Biochemist: A phenylalanine sits beside a tyrosine on one helix of our target, an archaeal KaiC-like domain-containing protein. What suits such a surface?

The target sequence is MSVSSNIVDKLSELPPASSLALYVDVNTYFDALRAIVDIFATKDDLYVFYISSTIPSKNIVGLLEILGVDTSRVFFVDTISHLMANAGEMSDKFLYIESPTMLENVMLKIEYLLRKYNDKKAIVVLDSVNSMAIHNDLKILSEFLHIFVTSLRSWESYMVIISMKEQNSEEMINMLNLVCDDAYDAGGEEK

The starting minibinder is MTHRERILAQLAEPAKIYDRKFEEGKEAVKTNGLTDEEKEKIVRGALKFMILTFTELLLKLKQ

The two are predicted to dock like this:
């Protein structure tokens, strides 16, 4: 079974509105992106609200377009492009946050999207918690994520928090265990 | 040029390069009729490079 297929299977097992800590490495990150955005969201007819904090959202869209992935259901809250002087025109598809430290604004933009685009259920993706932890004290980030996951549950939205294994501390892993309903290690099956 | 300004310039350059590369890649797919496996290989390589590059530069900006 492929790494992407295993991730889709895990997502399909989750109760509605579950929060999942998804552990990947540099080799399986692509498989997670594809599993969530291309396969699971399409299969379950979900909007994807994608919080980008490592890679500019337009670069992520560029990758998806090369693959022929339908991005009509994908909306970005982009916490990093403004820092890179690479923010484009604001639209619902690309909501730019001036700094990755503006955690409340991330939540407000996601709630705006949930309110406006409510004819389908949603999956909210944080990519990645490690990039957010570069700019935010872990205690502050933990308190924010607890509030955010609780809010998403009341919206009946899935939440996936992507965590890069190479960048994790024991403290990060412990925090994710407390915040999320479940965890999955995507592990590299491709050899 | 300050350290911060230098790092911000280094962050902006890869983002613009990849914007251009993806437009070129979309045209190549249209013109050459790449298979799904060929598309996936290109995207995997680009993604690995972008993760490593942007993560390194964001860590430098913090310092």

Structural biologist: Every structure and outcome here is predicted, with no binding measurements involved. Each mutant is compared with the parent, the best binder so far.

Biochemist: True or false: the binder swaps Gly25→Phe and Lys39→Phe change binding very little.

Structural biologist: False; predicted binding deteriorates. On the binder's first helix, Phe25 finds no lasting partner. On its second, Phe39 keeps lysine's contact with target Ile66 and adds Leu67. That extra packing leaves the decline unexplained.

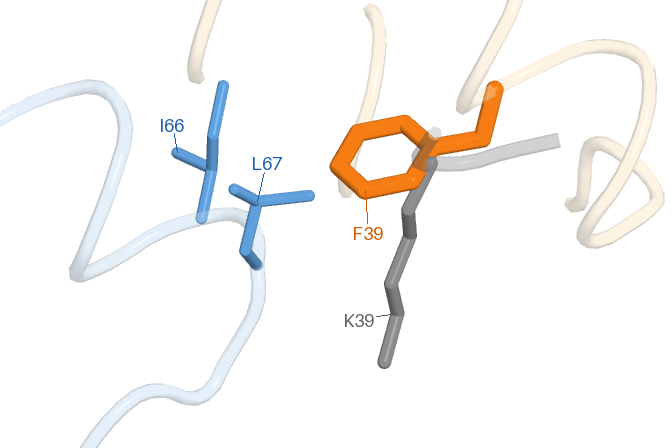
Lys39→Phe beside target Ile66 and Leu67, with the old side chain gray, the new one orange and target residues blue. In every panel, a dashed line is a polar contact in that particular model; the discussion ignores those that don't recur across predictions.

Biochemist: How would Leu11→Ser with Lys48→Tyr change the interaction?

Structural biologist: It likely wouldn't, so the parent stays. Ser11 loses leucine's packing against target Met84, while Tyr48 keeps target Val26 but drops the hydrogen bond to Asn27. Both losses seem tolerable.

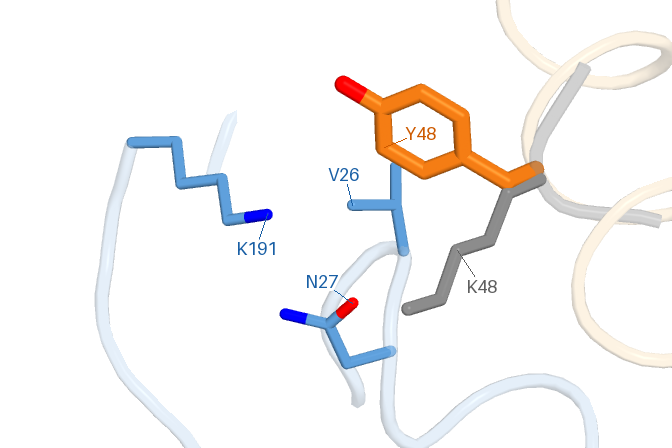
Lys48→Tyr near target Val26, Asn27 and Lys191.

Biochemist: Does Ala12→Ile with Phe22→His favor binding or disfavor it?

Structural biologist: Neither, the predictions suggest. Either side chain at binder position 12 only grazes target Met84. Phe22 lies against target Asn59, Gly62, Leu63 and Ile66, whereas the smaller, more polar histidine retains only Gly62.

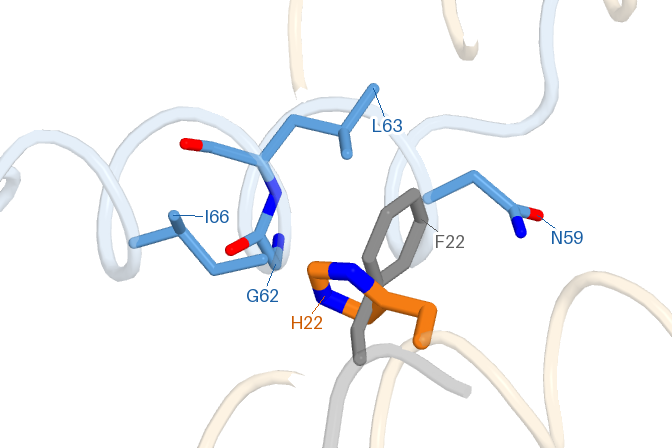
Phe22→His with target Asn59, Gly62, Leu63 and Ile66.

Biochemist: Would Ala12→Trp with Phe22→Ser be a step backward?

Structural biologist: No, in the models it's more like standing still. Neither new side chain holds a contact with the target, suggesting that the first helix can spare its ring at position 22.

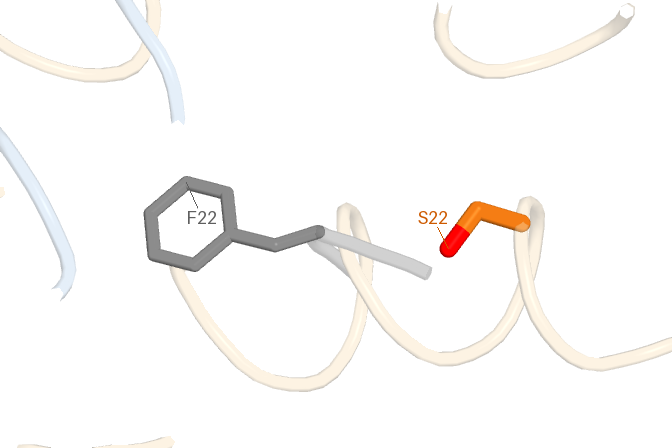
Phe22→Ser, with the old binder superimposed on the new pose.

Biochemist: Suppose Lys26→Val and Phe54→Asp are introduced. What happens?

Structural biologist: Binding is expected to weaken. Val26 touches target Gly62 and Ile66 but cannot make lysine's salt bridge to Glu65. On the second helix, Phe54 covers target Thr54, Ile55, Pro56 and Met84, while aspartate scarcely reaches Thr54. Either the lost bridge or a charge beside that largely nonpolar patch could be responsible.

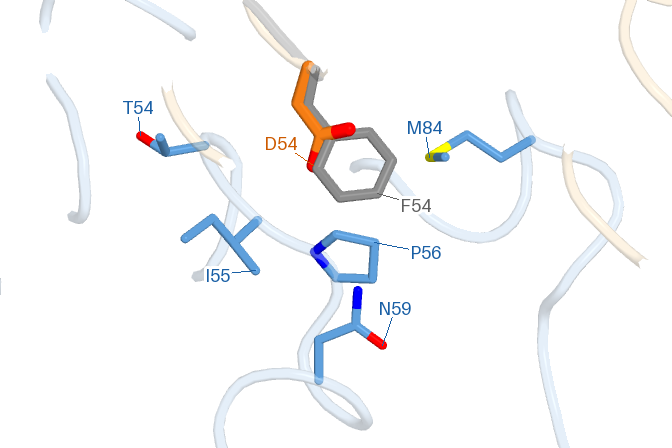
Phe54→Asp near target Thr54, Ile55, Pro56 and Met84.

Biochemist: True or false: Val29→Ile with Phe54→Met makes little difference.

Structural biologist: True, as modelled. The longer Ile29 rests on target Ile66, which valine only brushes. Met54 keeps most of phenylalanine's partners, trading target Ile55 for Ile80, so it seems a fair hydrophobic substitute.

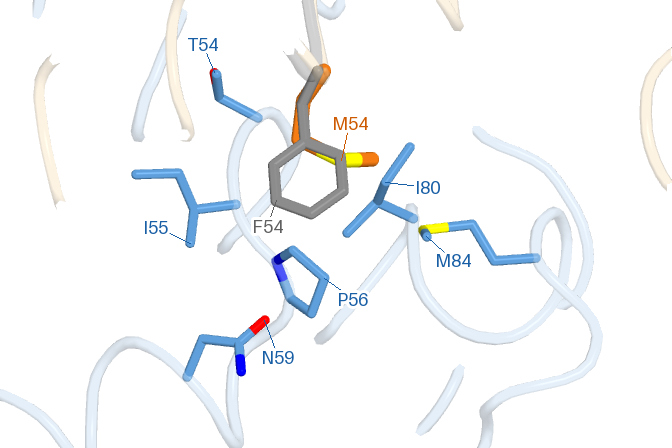
Phe54→Met among target Thr54, Ile55, Pro56, Ile80 and Met84.

Biochemist: How would Asp19→Leu with Val43→Tyr change the interaction?

Structural biologist: It's predicted to weaken greatly. Binder position 19 stays marginal. Val43, on the second helix, nestles among target Phe30, Leu63, Ile66 and Leu67, and tyrosine loses Phe30. Its ring may be too bulky for that hydrophobic cluster, though the swaps aren't separated.

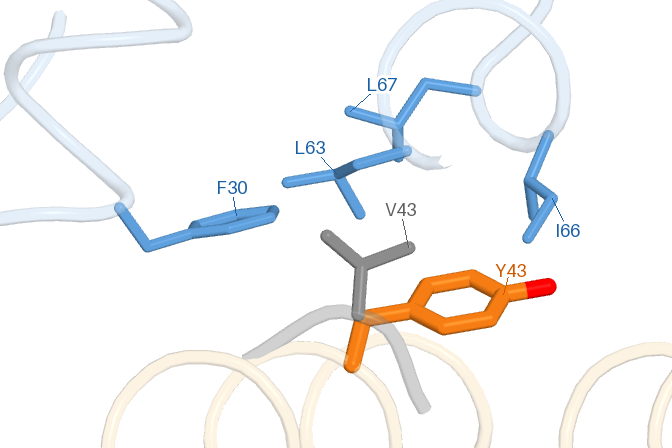
Val43→Tyr among target Phe30, Leu63, Ile66 and Leu67.

Biochemist: Does Arg4→Asp with Phe22→Tyr favor binding or disfavor it?

Structural biologist: Neither, by prediction. Asp4 gives up arginine's faint touch on target Leu83. Tyr22 keeps target Asn59 and Leu63 but leaves Gly62 and Ile66, again suggesting a tolerant position.

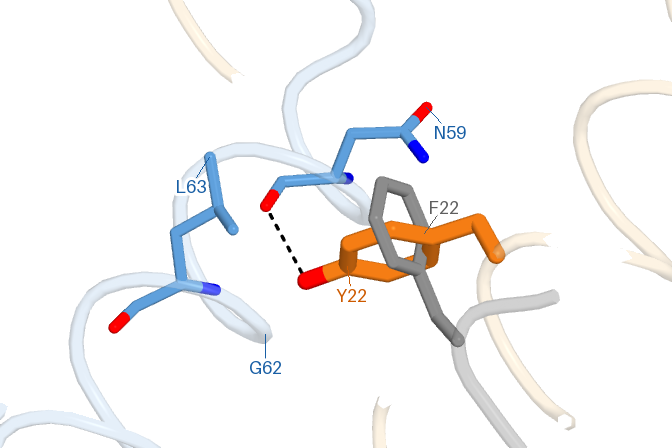
Phe22→Tyr near target Asn59, Gly62 and Leu63, with the old binder overlaid on the new pose.

Biochemist: Would Gly25→Ile with Ile51→Ser be a step backward?

Structural biologist: No, a predicted step forward, and this mutant becomes the parent. Ile25 supplies a hydrophobic side chain against target Ile66, which glycine hardly meets. Ser51 sits against target Tyr29, as isoleucine does. A small polar group may suit that spot, but the contacts don't establish which swap helps.

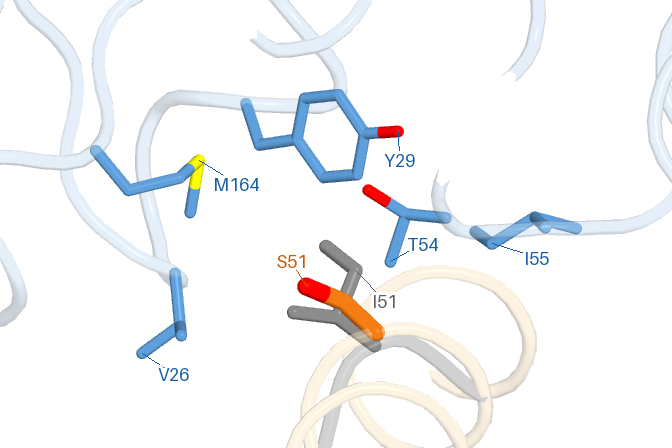
Ile51→Ser near target Val26, Tyr29, Thr54, Ile55 and Met164.

Biochemist: Suppose this parent receives Phe22→Ile and Phe54→Ser. What happens?

Structural biologist: Computed binding improves, and both swaps carry forward. Ile22 keeps target Asn59, Gly62 and Leu63, releasing Ile66. Ser54 exchanges the ring's broad packing for contact with target Thr54 and a hydrogen bond to its backbone. Binder Tyr18 also settles against target Pro56 and Asn59. These gains may outweigh the lost rings.

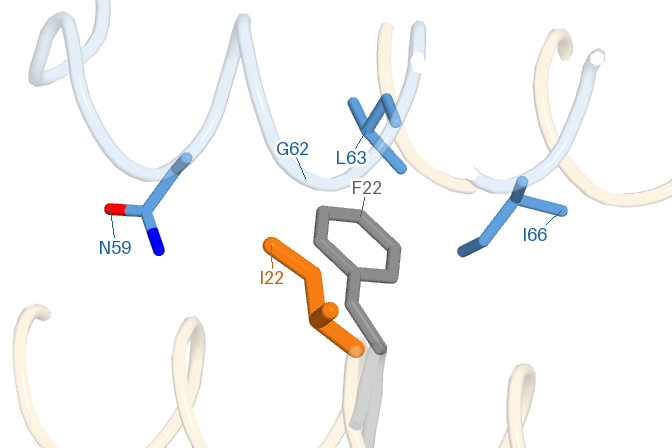
Phe22→Ile beside target Asn59, Gly62, Leu63 and Ile66.

Biochemist: True or false: Leu47→Val with Leu58→Ile changes binding very little.

Structural biologist: False; modelled binding worsens. Midway along the second helix, Leu47 reaches target Tyr29, Phe30, Leu33, Ile55 and Leu63, but valine reaches only the aromatics. Ile58 preserves packing on target Ile80, Ile134 and His135, yet its backbone loses the hydrogen bond to His135. Shorter reach or that missing bond could explain it.

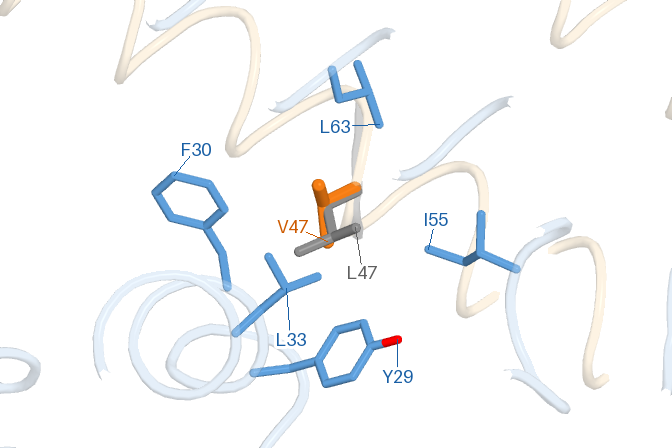
Leu47→Val among target Tyr29, Phe30, Leu33, Ile55 and Leu63.

Biochemist: How would Arg44→Tyr with Ser54→His change the interaction?

Structural biologist: The prediction is much weaker binding. Tyr44 still lies on target Phe30, but replaces arginine's salt bridge to Asp31 with a hydrogen bond and loses the bond to Asn27's backbone. His54 meets target Pro56 and Met84 instead of bonding to Thr54. Both swaps remove polar links that plausibly anchor the helix.

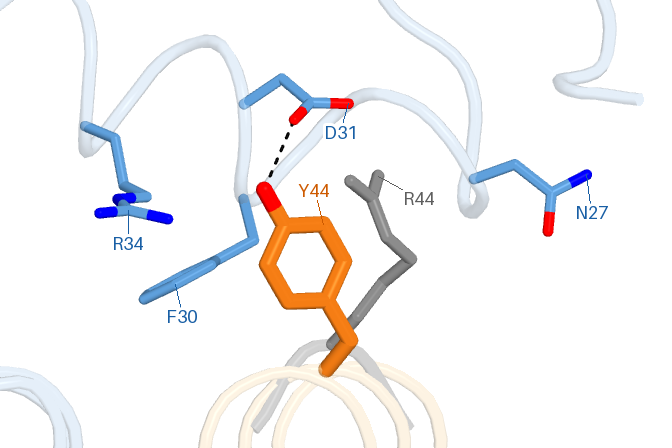
Arg44→Tyr near target Asn27, Phe30, Asp31 and Arg34.

Biochemist: Does Tyr18→Ile with Leu58→Pro favor binding or disfavor it?

Structural biologist: It strongly disfavors it in the models. Ile18 retains target Asn59 but loses Pro56 and Met84. Pro58 retains target Ile134 but loses Ile80 and His135. Proline also lacks the backbone hydrogen that helices use, so it may distort the second helix.

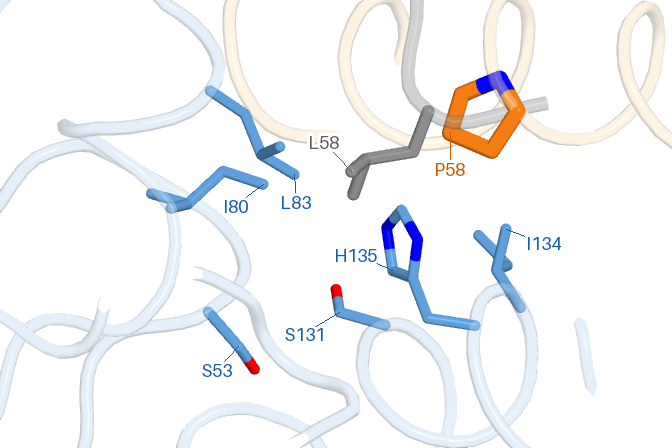
Leu58→Pro near target Ile80, Leu83, Ile134 and His135.

Biochemist: Would Lys39→Tyr with Thr55→Ser be a step backward?

Structural biologist: Yes, predicted binding worsens sharply. Both original residues only skim the target in this parent, whereas Tyr39 leans on target Ile66 and Ser55 hydrogen-bonds to target Gln167. Elsewhere, binder Met50 and Lys62 lose target Leu63 and His135, respectively. These modest shifts hardly explain so large a drop.

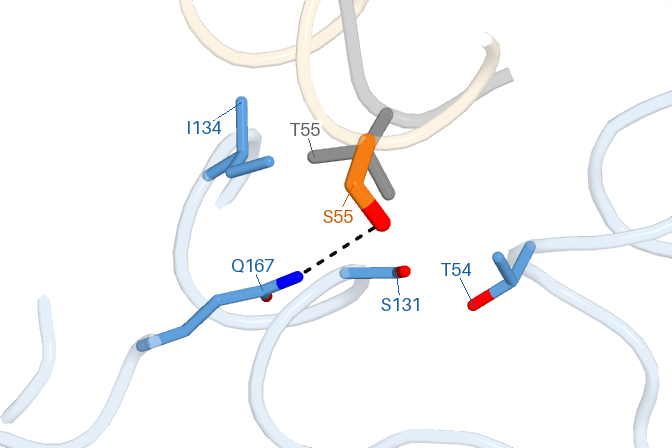
Thr55→Ser near target Thr54, Ser131, Ile134 and Gln167.

Biochemist: Suppose Val43→Tyr comes with Ser54→Met. What happens then?

Structural biologist: Binding is expected to be far weaker. Tyr43 again loses target Phe30, and Met54 touches target Thr54 without serine's hydrogen bond. Both mutants carrying Tyr43 fare badly, which casts suspicion on its bulk without isolating it.

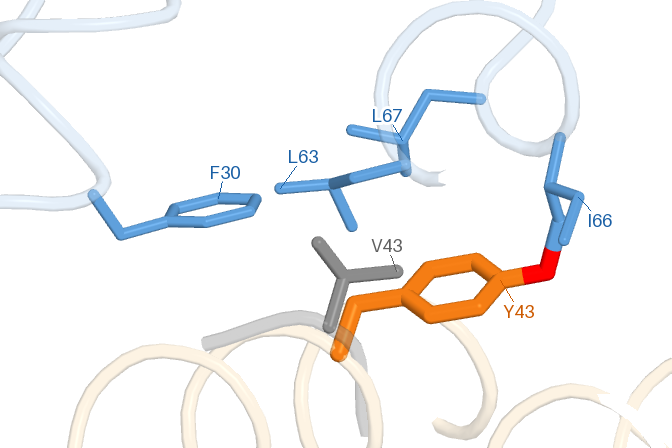
Val43→Tyr beside target Phe30, Leu63, Ile66 and Leu67.

Biochemist: True or false: Pro14→Ala with Ile25→Gly changes binding very little.

Structural biologist: False; predicted binding improves, making this the parent. Ala14, like proline, only grazes target Met84, and Gly25 gives up most contact with target Ile66. Binder Lys26 and Thr55 gain packing on target Glu65 and Gln167, respectively, while contacts with target His135 disappear. That mixture offers no clear explanation, though replacing proline may steady the first helix.

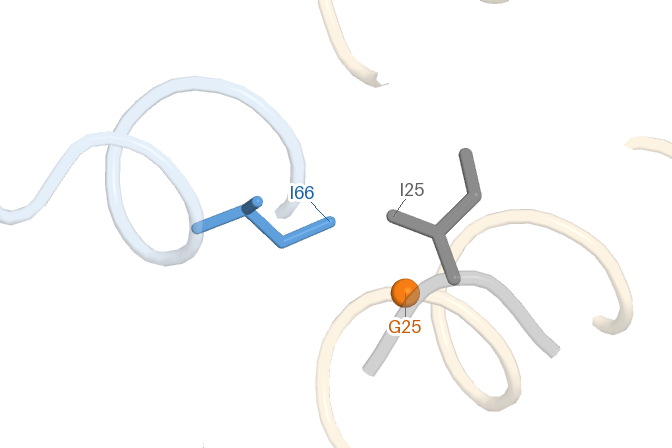
Ile25→Gly beside target Ile66.

Biochemist: Which design comes out best overall?

Structural biologist: That last mutant, which is predicted to bind far better than the start, with a confidently modelled interface. It carries Pro14→Ala, Phe22→Ile, Ile51→Ser and Phe54→Ser, with glycine back at position 25.

Its sequence is MTHRERILAQLAEAAKIYDRKIEEGKEAVKTNGLTDEEKEKIVRGALKFMSLTSTELLLKLKQ

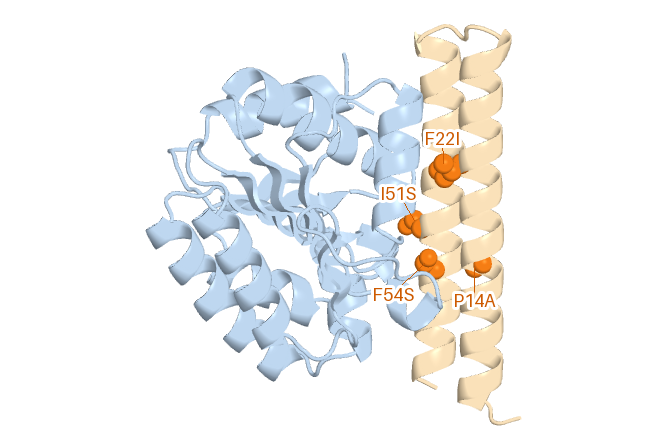
The final complex, with the target pale blue, the binder pale orange and side chains that differ from the start as orange spheres.

Biochemist: So what does this target want from a binder?

Structural biologist: The predictions favor a second helix with aliphatic side chains of matching size: compact Val43 and longer Leu47 against the target's Phe30 and Leu63, and Leu58 against its Ile80 and Ile134. They favor polar anchors alongside, with Arg44 pairing with target Asp31 and a small Ser54 bonding to the target backbone. The best design also puts Ser51 against target Tyr29. Its first helix has helix-friendly Ala14, aromatic Tyr18 on target Pro56, isoleucine at the tolerant position 22, and positive Lys26 beside target Glu65.

They disfavor mutants with aromatics at binder position 39 or 43, a shortened 47, proline at 58, aspartate at 54, or no positive charge at 26 or 44. Since every mutant pairs two swaps, each single-position preference remains an inference.